# Mutations at the interface of a nanobody designed against gluconolactonase

Target, gluconolactonase (gnl) from Zymomonas mobilis subsp. mobilis: NGSTIGKITKFSPRLDAILDVSTPIEVIASDIQWSEGPVWVKNGNFLLFSDPPANIMRKWTPDAGVSIFLKPSGHAEPIPAGQFREPGSNGMKVGPDGKIWVADSGTRAIMKVDPVTRQRSVVVDNYKGKRFNSPNDLFFSKSGAVYFTDPPYGLTNLDESDIKEMNYNGVFRLSPDGRLDLIEAGLSRPNGLALSPDETKLYVSNSDRASPNIWVYSLDSNGLPTSRTLLRNFRKEYFDQGLAGLPDGMNIDKQGNLFASAPGGIYIFAPDGECLGLISGNPGQPLSNCCFGEKGQTLFISASHNVVRVRTKTFG

Starting nanobody (VHH): QVQLQESGGGLVQPGSSLRLSCAASGFTFSNYWMHWVRQAPGKGPEWVSVISYSGSSTYYATSVKGRFSISRDNPSKTLYLQMNSLRPEDSAVYYCARETGWDRYEKGSYYFDYRGQGTQVTVSS

Here is the predicted structure of the unmutated complex.
Amino acid sequence: NGSTIGKITKFSPRLDAILDVSTPIEVIASDIQWSEGPVWVKNGNFLLFSDPPANIMRKWTPDAGVSIFLKPSGHAEPIPAGQFREPGSNGMKVGPDGKIWVADSGTRAIMKVDPVTRQRSVVVDNYKGKRFNSPNDLFFSKSGAVYFTDPPYGLTNLDESDIKEMNYNGVFRLSPDGRLDLIEAGLSRPNGLALSPDETKLYVSNSDRASPNIWVYSLDSNGLPTSRTLLRNFRKEYFDQGLAGLPDGMNIDKQGNLFASAPGGIYIFAPDGECLGLISGNPGQPLSNCCFGEKGQTLFISASHNVVRVRTKTFG
Amino acid sequence: QVQLQESGGGLVQPGSSLRLSCAASGFTFSNYWMHWVRQAPGKGPEWVSVISYSGSSTYYATSVKGRFSISRDNPSKTLYLQMNSLRPEDSAVYYCARETGWDRYEKGSYYFDYRGQGTQVTVSS
């Protein structure tokens, strides 16, 4: 490693407060089957990321490079024949308890992982007696509530999976006291999500090429949605420009700038919705998710077979 | 122009082995992750295996893991699939494919900008 990829495109001078367009997009990991769900673990100073089809959670440090953190990361082996296309873990965040909370596609649950012992345990695996499809991503509120998405990507045949129990692909909120709310049932492919720093907005991506949208939900004081507006539709980028990817993972900096995966790379949106810039991989290389790490000025990005990093002027 | 030519298929009994080859030309072979994909009659394409640029990393569908082995020889621009302990459900046309813009959002498919004409594998009916 030590190579770079892609480029950064400026759409607004407001990008200059966030990152320098000449900053390299540095490759830190290669030969990953599919990188997803990066999370920075501050206590120990390392990156974790998922390889969902490989069923591996991987660890990276600058000194040691990439190693296996958990194998299997999701569904216990042997994998039931014909049931899973992605049996591994996906999105990850450090929870208020200091553990790694995991949208575990193969286990079909929100799981916790103790970062020292690496022991896994179930947080929640069903809603009203029906198993989740294959949770994909998650995001914490300051109070410790967790929002997460439940598309069918881990399941063979997706919506037509023989083991799928829900007739929808939900967005859920789990409160700190254990109450589980289904907050959105109408999206075809809910995927990445993030909260604004003041928690008045929830961003949710829909990874469907027929409706490749990033939605913004207004939240009430209980963290529940009251209305929804469209931030951006990416049909032109996907169909007319042929750009790789679909709306996927996202993260947010302390100023409320949204870093969101969509066709073409990671888009940067100001809190007012203006698109400021784009971090792109090589042609045909999707960038699926991202997280801030190190001292908060490094954006780590899952880039298909790679993991990359970009230095920022902003703090995550 | 890009060309991929598969060979090595045949009619075999359950438990047999076969080795498939794929000859590549018209592009810099060592710059691409390469895949095997198979398609049985009346079914959609099924991803089988992938190998990294150098051959250092390999990944397999759960249905073939432990039985199939993908390899490549970059100097000869050739991709291989060693298939052991063959079962009737392995019967399919096997294609090698050059990866472009792999998109895991699609049901049962990978984005390939090119694949060959395929080679038939039939395990005793």

The site consisted mostly of loops. The binder's CDR1 and CDR2 met the target around Asp31 and Gln33, while CDR3 reached Trp34, Tyr153 and the acidic Glu36, Glu86 and Asp248. Numbering is sequential along each chain and follows no antibody scheme. All structures and outcomes were computed, not measured.

## CDR2 and its surroundings

In step 1, the verdict on S52N, Y59Q, W102Y and Y111E was sharply reduced predicted binding. Binder Tyr59 had packed against target Ile32, Gln33 and Ala54, and hydrogen-bonded to Arg58 and the backbone of Asp31 and Gln33. The variant could not be placed reliably, so its contacts offered no explanation. The starting design remained the current lead.

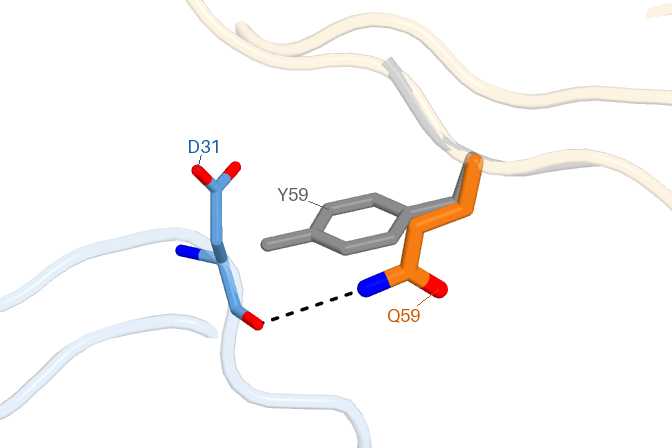
Y59Q near target Asp31, with the old binder laid onto the new pose, the old side chain gray, the new one orange and the target blue. Dashes in these pictures mark polar contacts in a single prediction; the text follows the consensus of the predictions, so the two can differ.

In step 2, predicted binding after Y59N, T62Y, T100S, W102Y and K107S improved greatly, and this variant became the current lead. Binder Asn59 hydrogen-bonded to target Gln33 and the Pro53 backbone, while binder Ser54 replaced Ser56 in bonding to target Asp31. Tyr102 preserved the packing against target Trp34, and Ser107 gave up a salt bridge to target Glu160. The smaller residue at 59 may have let CDR2 settle differently, but no mutation was tested alone.

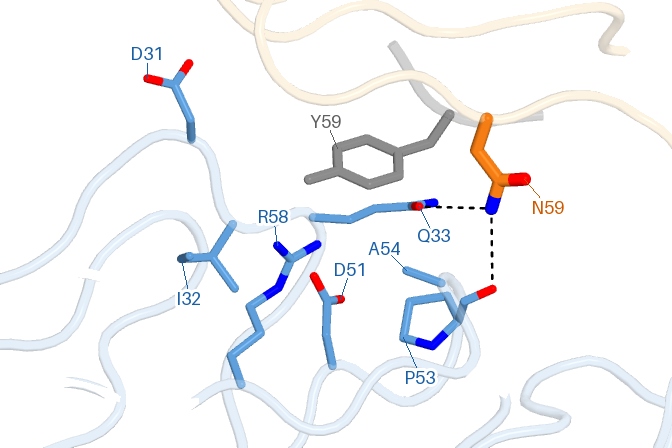
Y59N among target Asp31, Gln33, Pro53 and Arg58.

In step 3, S57D and Y62T yielded a binder predicted to grip far less firmly than the current lead, which was retained. Binder Ser57 had hydrogen-bonded to the target's Asp31 backbone. Asp57 instead formed a salt bridge with target Arg58 but lay close to target Asp51. Repulsion and the lost bond plausibly outweighed the new pairing, since framework position 62 only grazed the target before and after.

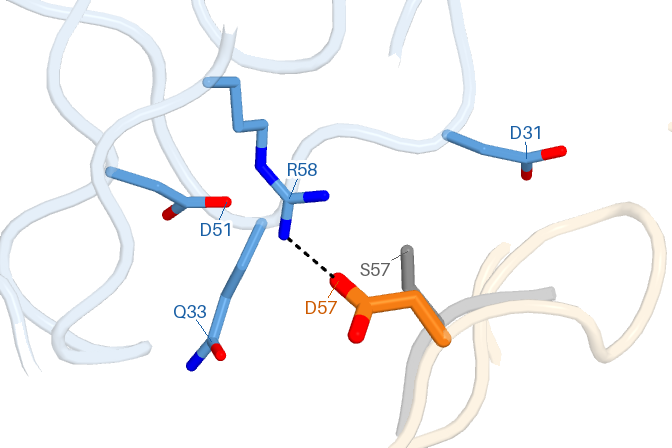
S57D with target Asp31, Gln33, Asp51 and Arg58.

## CDR3 and the patch around target Asp31

Step 4 tried R104L and E106Y; modelled binding dropped steeply, and both were discarded. Binder Arg104 had formed salt bridges with target Glu36, Glu86 and Asp248. Leucine still touched target Trp34 but could not compensate those acids, a likely source of the loss. Tyr106, however, also traded a salt bridge with target Arg209 for hydrogen bonds to that residue's backbone and to target Asp208.

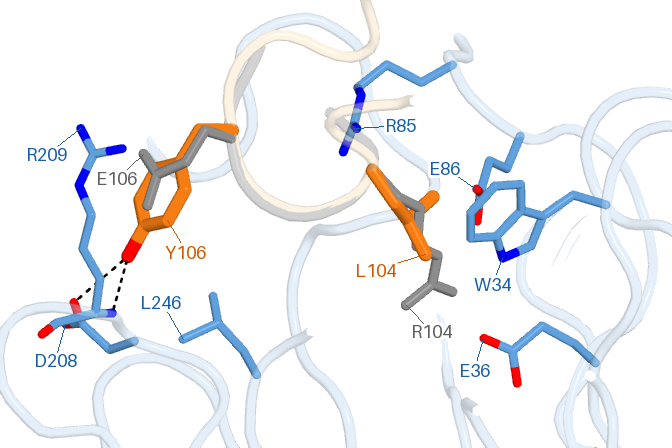
R104L and E106Y with target Trp34, Glu36, Glu86, Asp208 and Arg209.

Judged against the current lead, the W33F and S54Y variant of step 5 had a predicted hold neither firmer nor looser, and was not kept. In CDR1, Phe33 covered the same target residues as tryptophan: Asp31, Ile32, Gln33 and His305. Binder Tyr54 exchanged a side-chain hydrogen bond to target Asp31 for packing. Bonds gained and lost nearby may have balanced out.

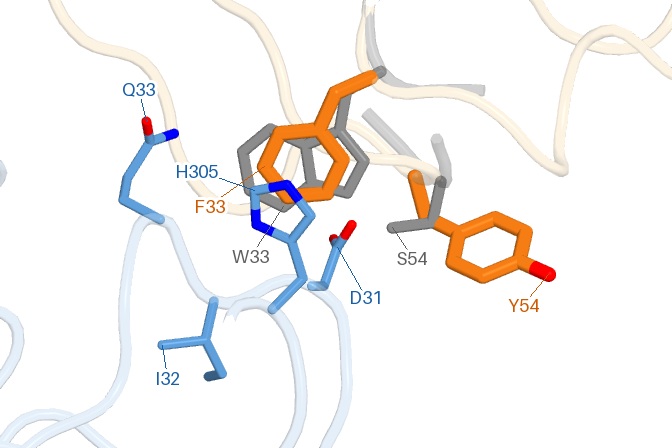
W33F and S54Y with target Asp31, Ile32, Gln33 and His305.

Relative to the current lead, Y62T and E106D in step 6 made an equivalent binder by prediction, and the lead stood. The shorter Asp106 kept the salt bridge to target Arg209, which also paired with binder Asp103, suggesting that either acid fitted at 106. Binder Thr62 merely brushed target Ile79 and Ala81.

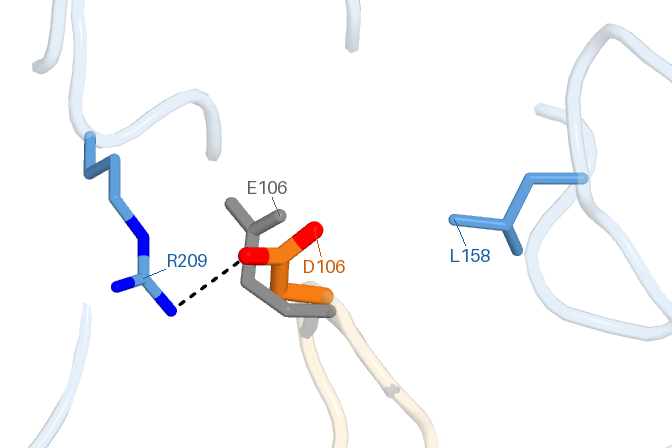
E106D beside target Leu158 and Arg209.

In step 7, the verdict on V50I, Y62T and S107A was slightly improved predicted binding, and all were carried forward. Binder Val50 had scarcely reached target Gln33, whereas isoleucine, larger by a methylene group, rested against it. This possibly supplied the gain, as binder positions 62 and 107 stayed peripheral, although the effects were not separated.

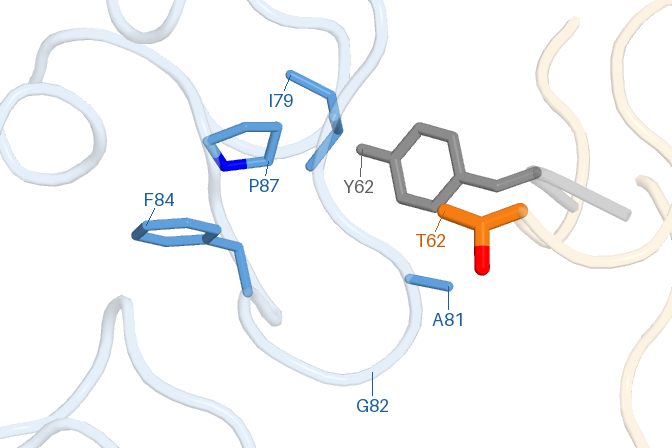
Y62T near target Ile79, Ala81 and Gly82.

## The acidic pocket

In step 8, computed binding after S52N and Y105K was much reduced, leaving the current lead in place. Binder Tyr105 had lain against target Tyr153, Ser207, Gly245 and Leu246 and hydrogen-bonded to Asp248. Lysine gained salt bridges to target Glu36 and Asp248 but packed less extensively. In CDR2, Asn52 still bonded to target Asp31, but Ser54 and Ser57 no longer did. Either the missing ring or the disturbed CDR2 network could have been responsible.

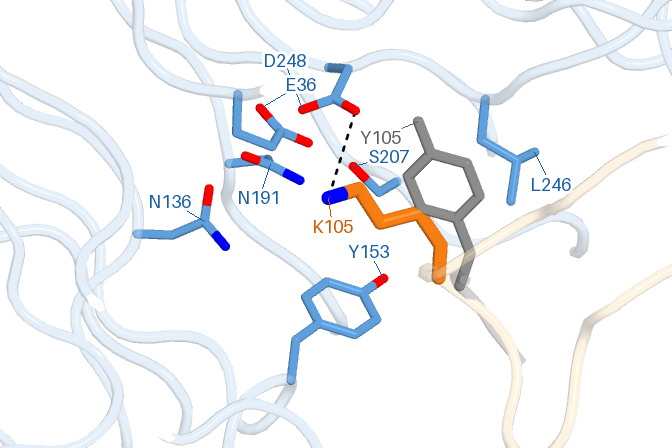
Y105K among target Glu36, Tyr153, Ser207, Leu246 and Asp248.

In step 9, R104K and A107S yielded a binder expected to grip slightly more firmly, which became the current lead. Lys104 bridged target Glu36 and Asp248, where arginine had bridged Glu36 and Glu86, and it kept the backbone hydrogen bond to target Arg85. Binder position 107 only skimmed Arg85 in either form. The contacts did not clearly explain the small gain.

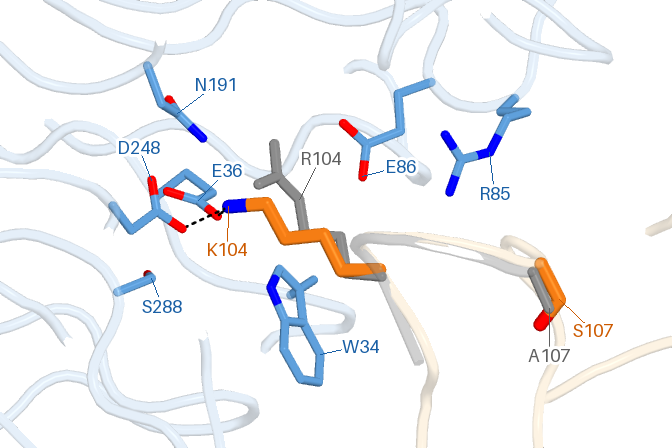
R104K and A107S with target Trp34, Glu36, Arg85, Glu86 and Asp248.

Step 10 tried S57T, G101S and K104R; modelled binding held steady, and none was adopted. Binder Thr57 preserved the hydrogen bond to the target's Asp31 backbone, and binder Ser101, like glycine, made no lasting contact. Arg104 paired with target Glu86 and Asp248, suggesting that the pocket accepted either cation.

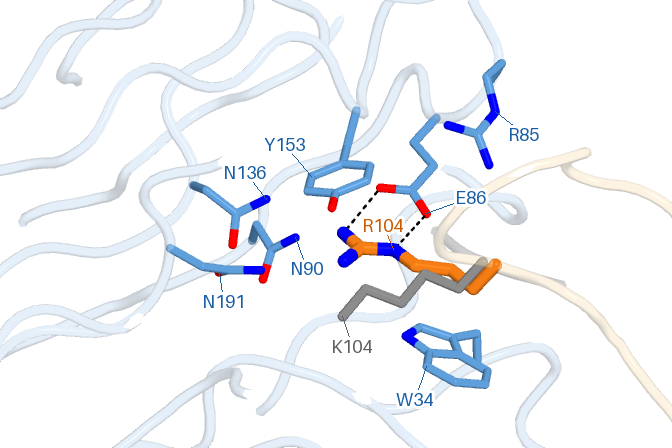
K104R with target Trp34, Arg85, Glu86 and Tyr153.

Judged against the current lead, the S57Y and K104R variant of step 11 had much the same predicted hold, and was set aside. Arg104 engaged target Glu36, Glu86 and Asp248. Binder Tyr57 lost the backbone bond but lay against target Asp31, Gln33 and Ala54 and hydrogen-bonded to Gln33, which may have compensated.

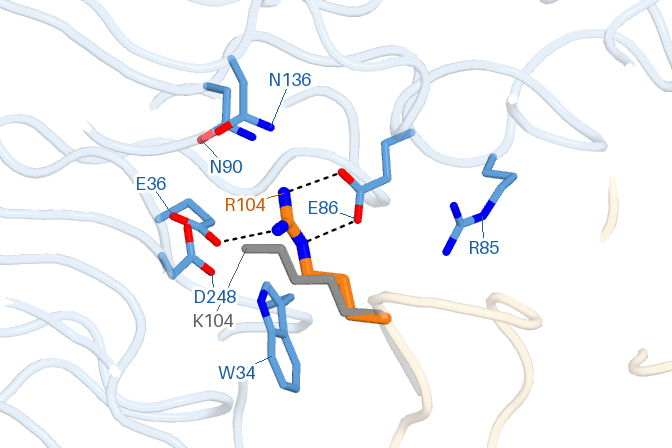
K104R with target Trp34, Glu36, Glu86 and Asp248.

## Polar contacts of CDR2 and CDR3

Relative to the current lead, Y53I and S57K in step 12 made a far poorer binder by prediction, and were dropped. Binder Ile53 kept its backbone hydrogen bond to target Asp31. Lys57 lost its own bond to that residue and approached the like charge of target Arg58, while binder Lys65 lost its salt bridge to target Glu77. Together with step 3, this suggested that position 57 tolerated neither charge.

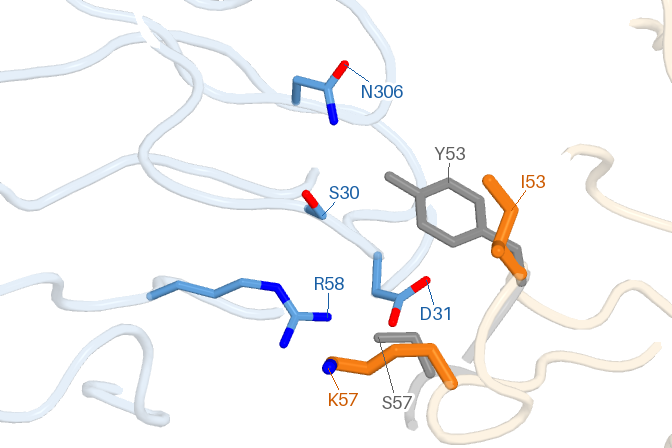
S57K and Y53I with target Ser30, Asp31, Arg58 and Asn306.

In step 13, the verdict on Y53R and S57T was a slight improvement in predicted binding, and both entered the current lead. Each position kept its hydrogen bond to target Asp31, so the contacts left the gain unexplained. Longer-range attraction between binder Arg53 and that aspartate was one possibility.

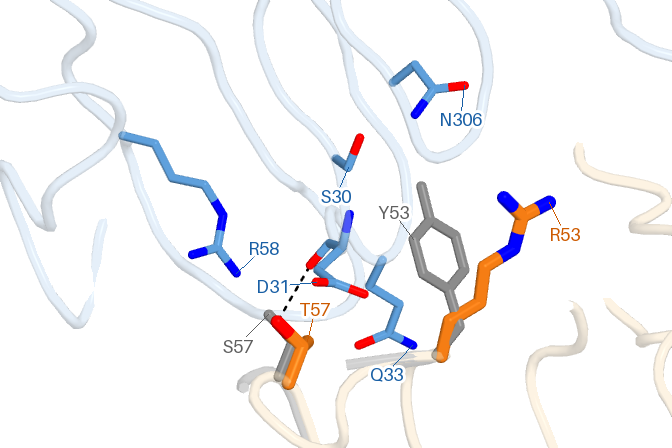
Y53R and S57T with target Ser30, Asp31, Gln33 and Arg58.

In step 14, computed binding after G101S and K104R was essentially unchanged, and the current lead was kept. Binder Ser101 again found no stable partner on the target. Arg104 added target Glu86 to the salt bridges that lysine had made, without evident benefit.

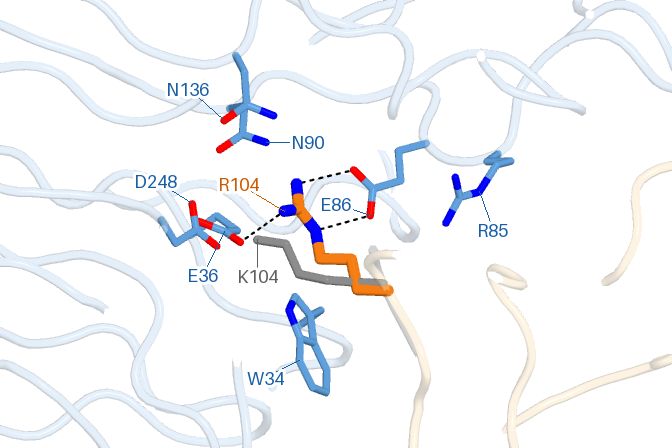
K104R among target Trp34, Glu36, Arg85, Glu86 and Asp248.

## The whole interface

The best design came from step 13 and was predicted to bind far better than the start. It carried V50I, Y53R, S57T, Y59N, T100S, W102Y, R104K and K107S.

Final sequence: QVQLQESGGGLVQPGSSLRLSCAASGFTFSNYWMHWVRQAPGKGPEWVSIISRSGSTTNYATSVKGRFSISRDNPSKTLYLQMNSLRPEDSAVYYCARESGYDKYESGSYYFDYRGQGTQVTVSS

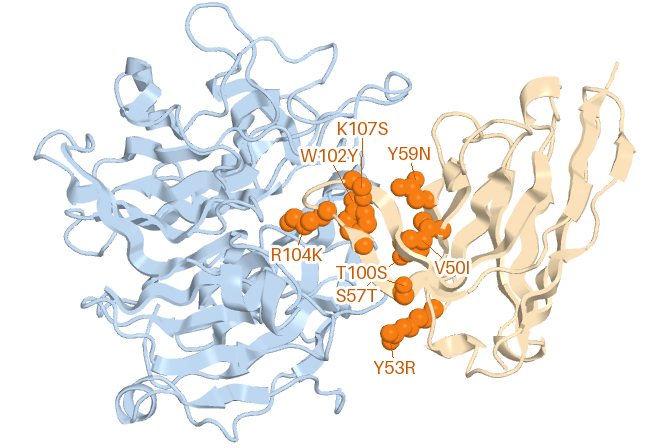
The final complex, with the target pale blue, the binder pale orange and side chains that differ from the start as orange spheres.

In CDR3, the predictions favored lysine or arginine at 104, facing target Glu36 and Asp248, flanked by an aromatic residue at 102 against target Trp34 and tyrosine at 105 against target Tyr153 and Leu246. Either acid suited binder position 106, beside target Arg209.

Around target Asp31 and Gln33, they favored a binder with an aromatic ring at 33, isoleucine at 50, asparagine at 59 and small hydroxyl side chains at 52, 54 and 57, although tyrosine was tolerated at 54 and 57.

The changes to avoid, each inferred from combined mutations, were a charge at 57, leucine at 104 and lysine at 105. Asparagine at 52 likewise appeared only in variants predicted to bind much worse. New salt bridges did not improve predicted binding where existing hydrogen bonds were lost along the way.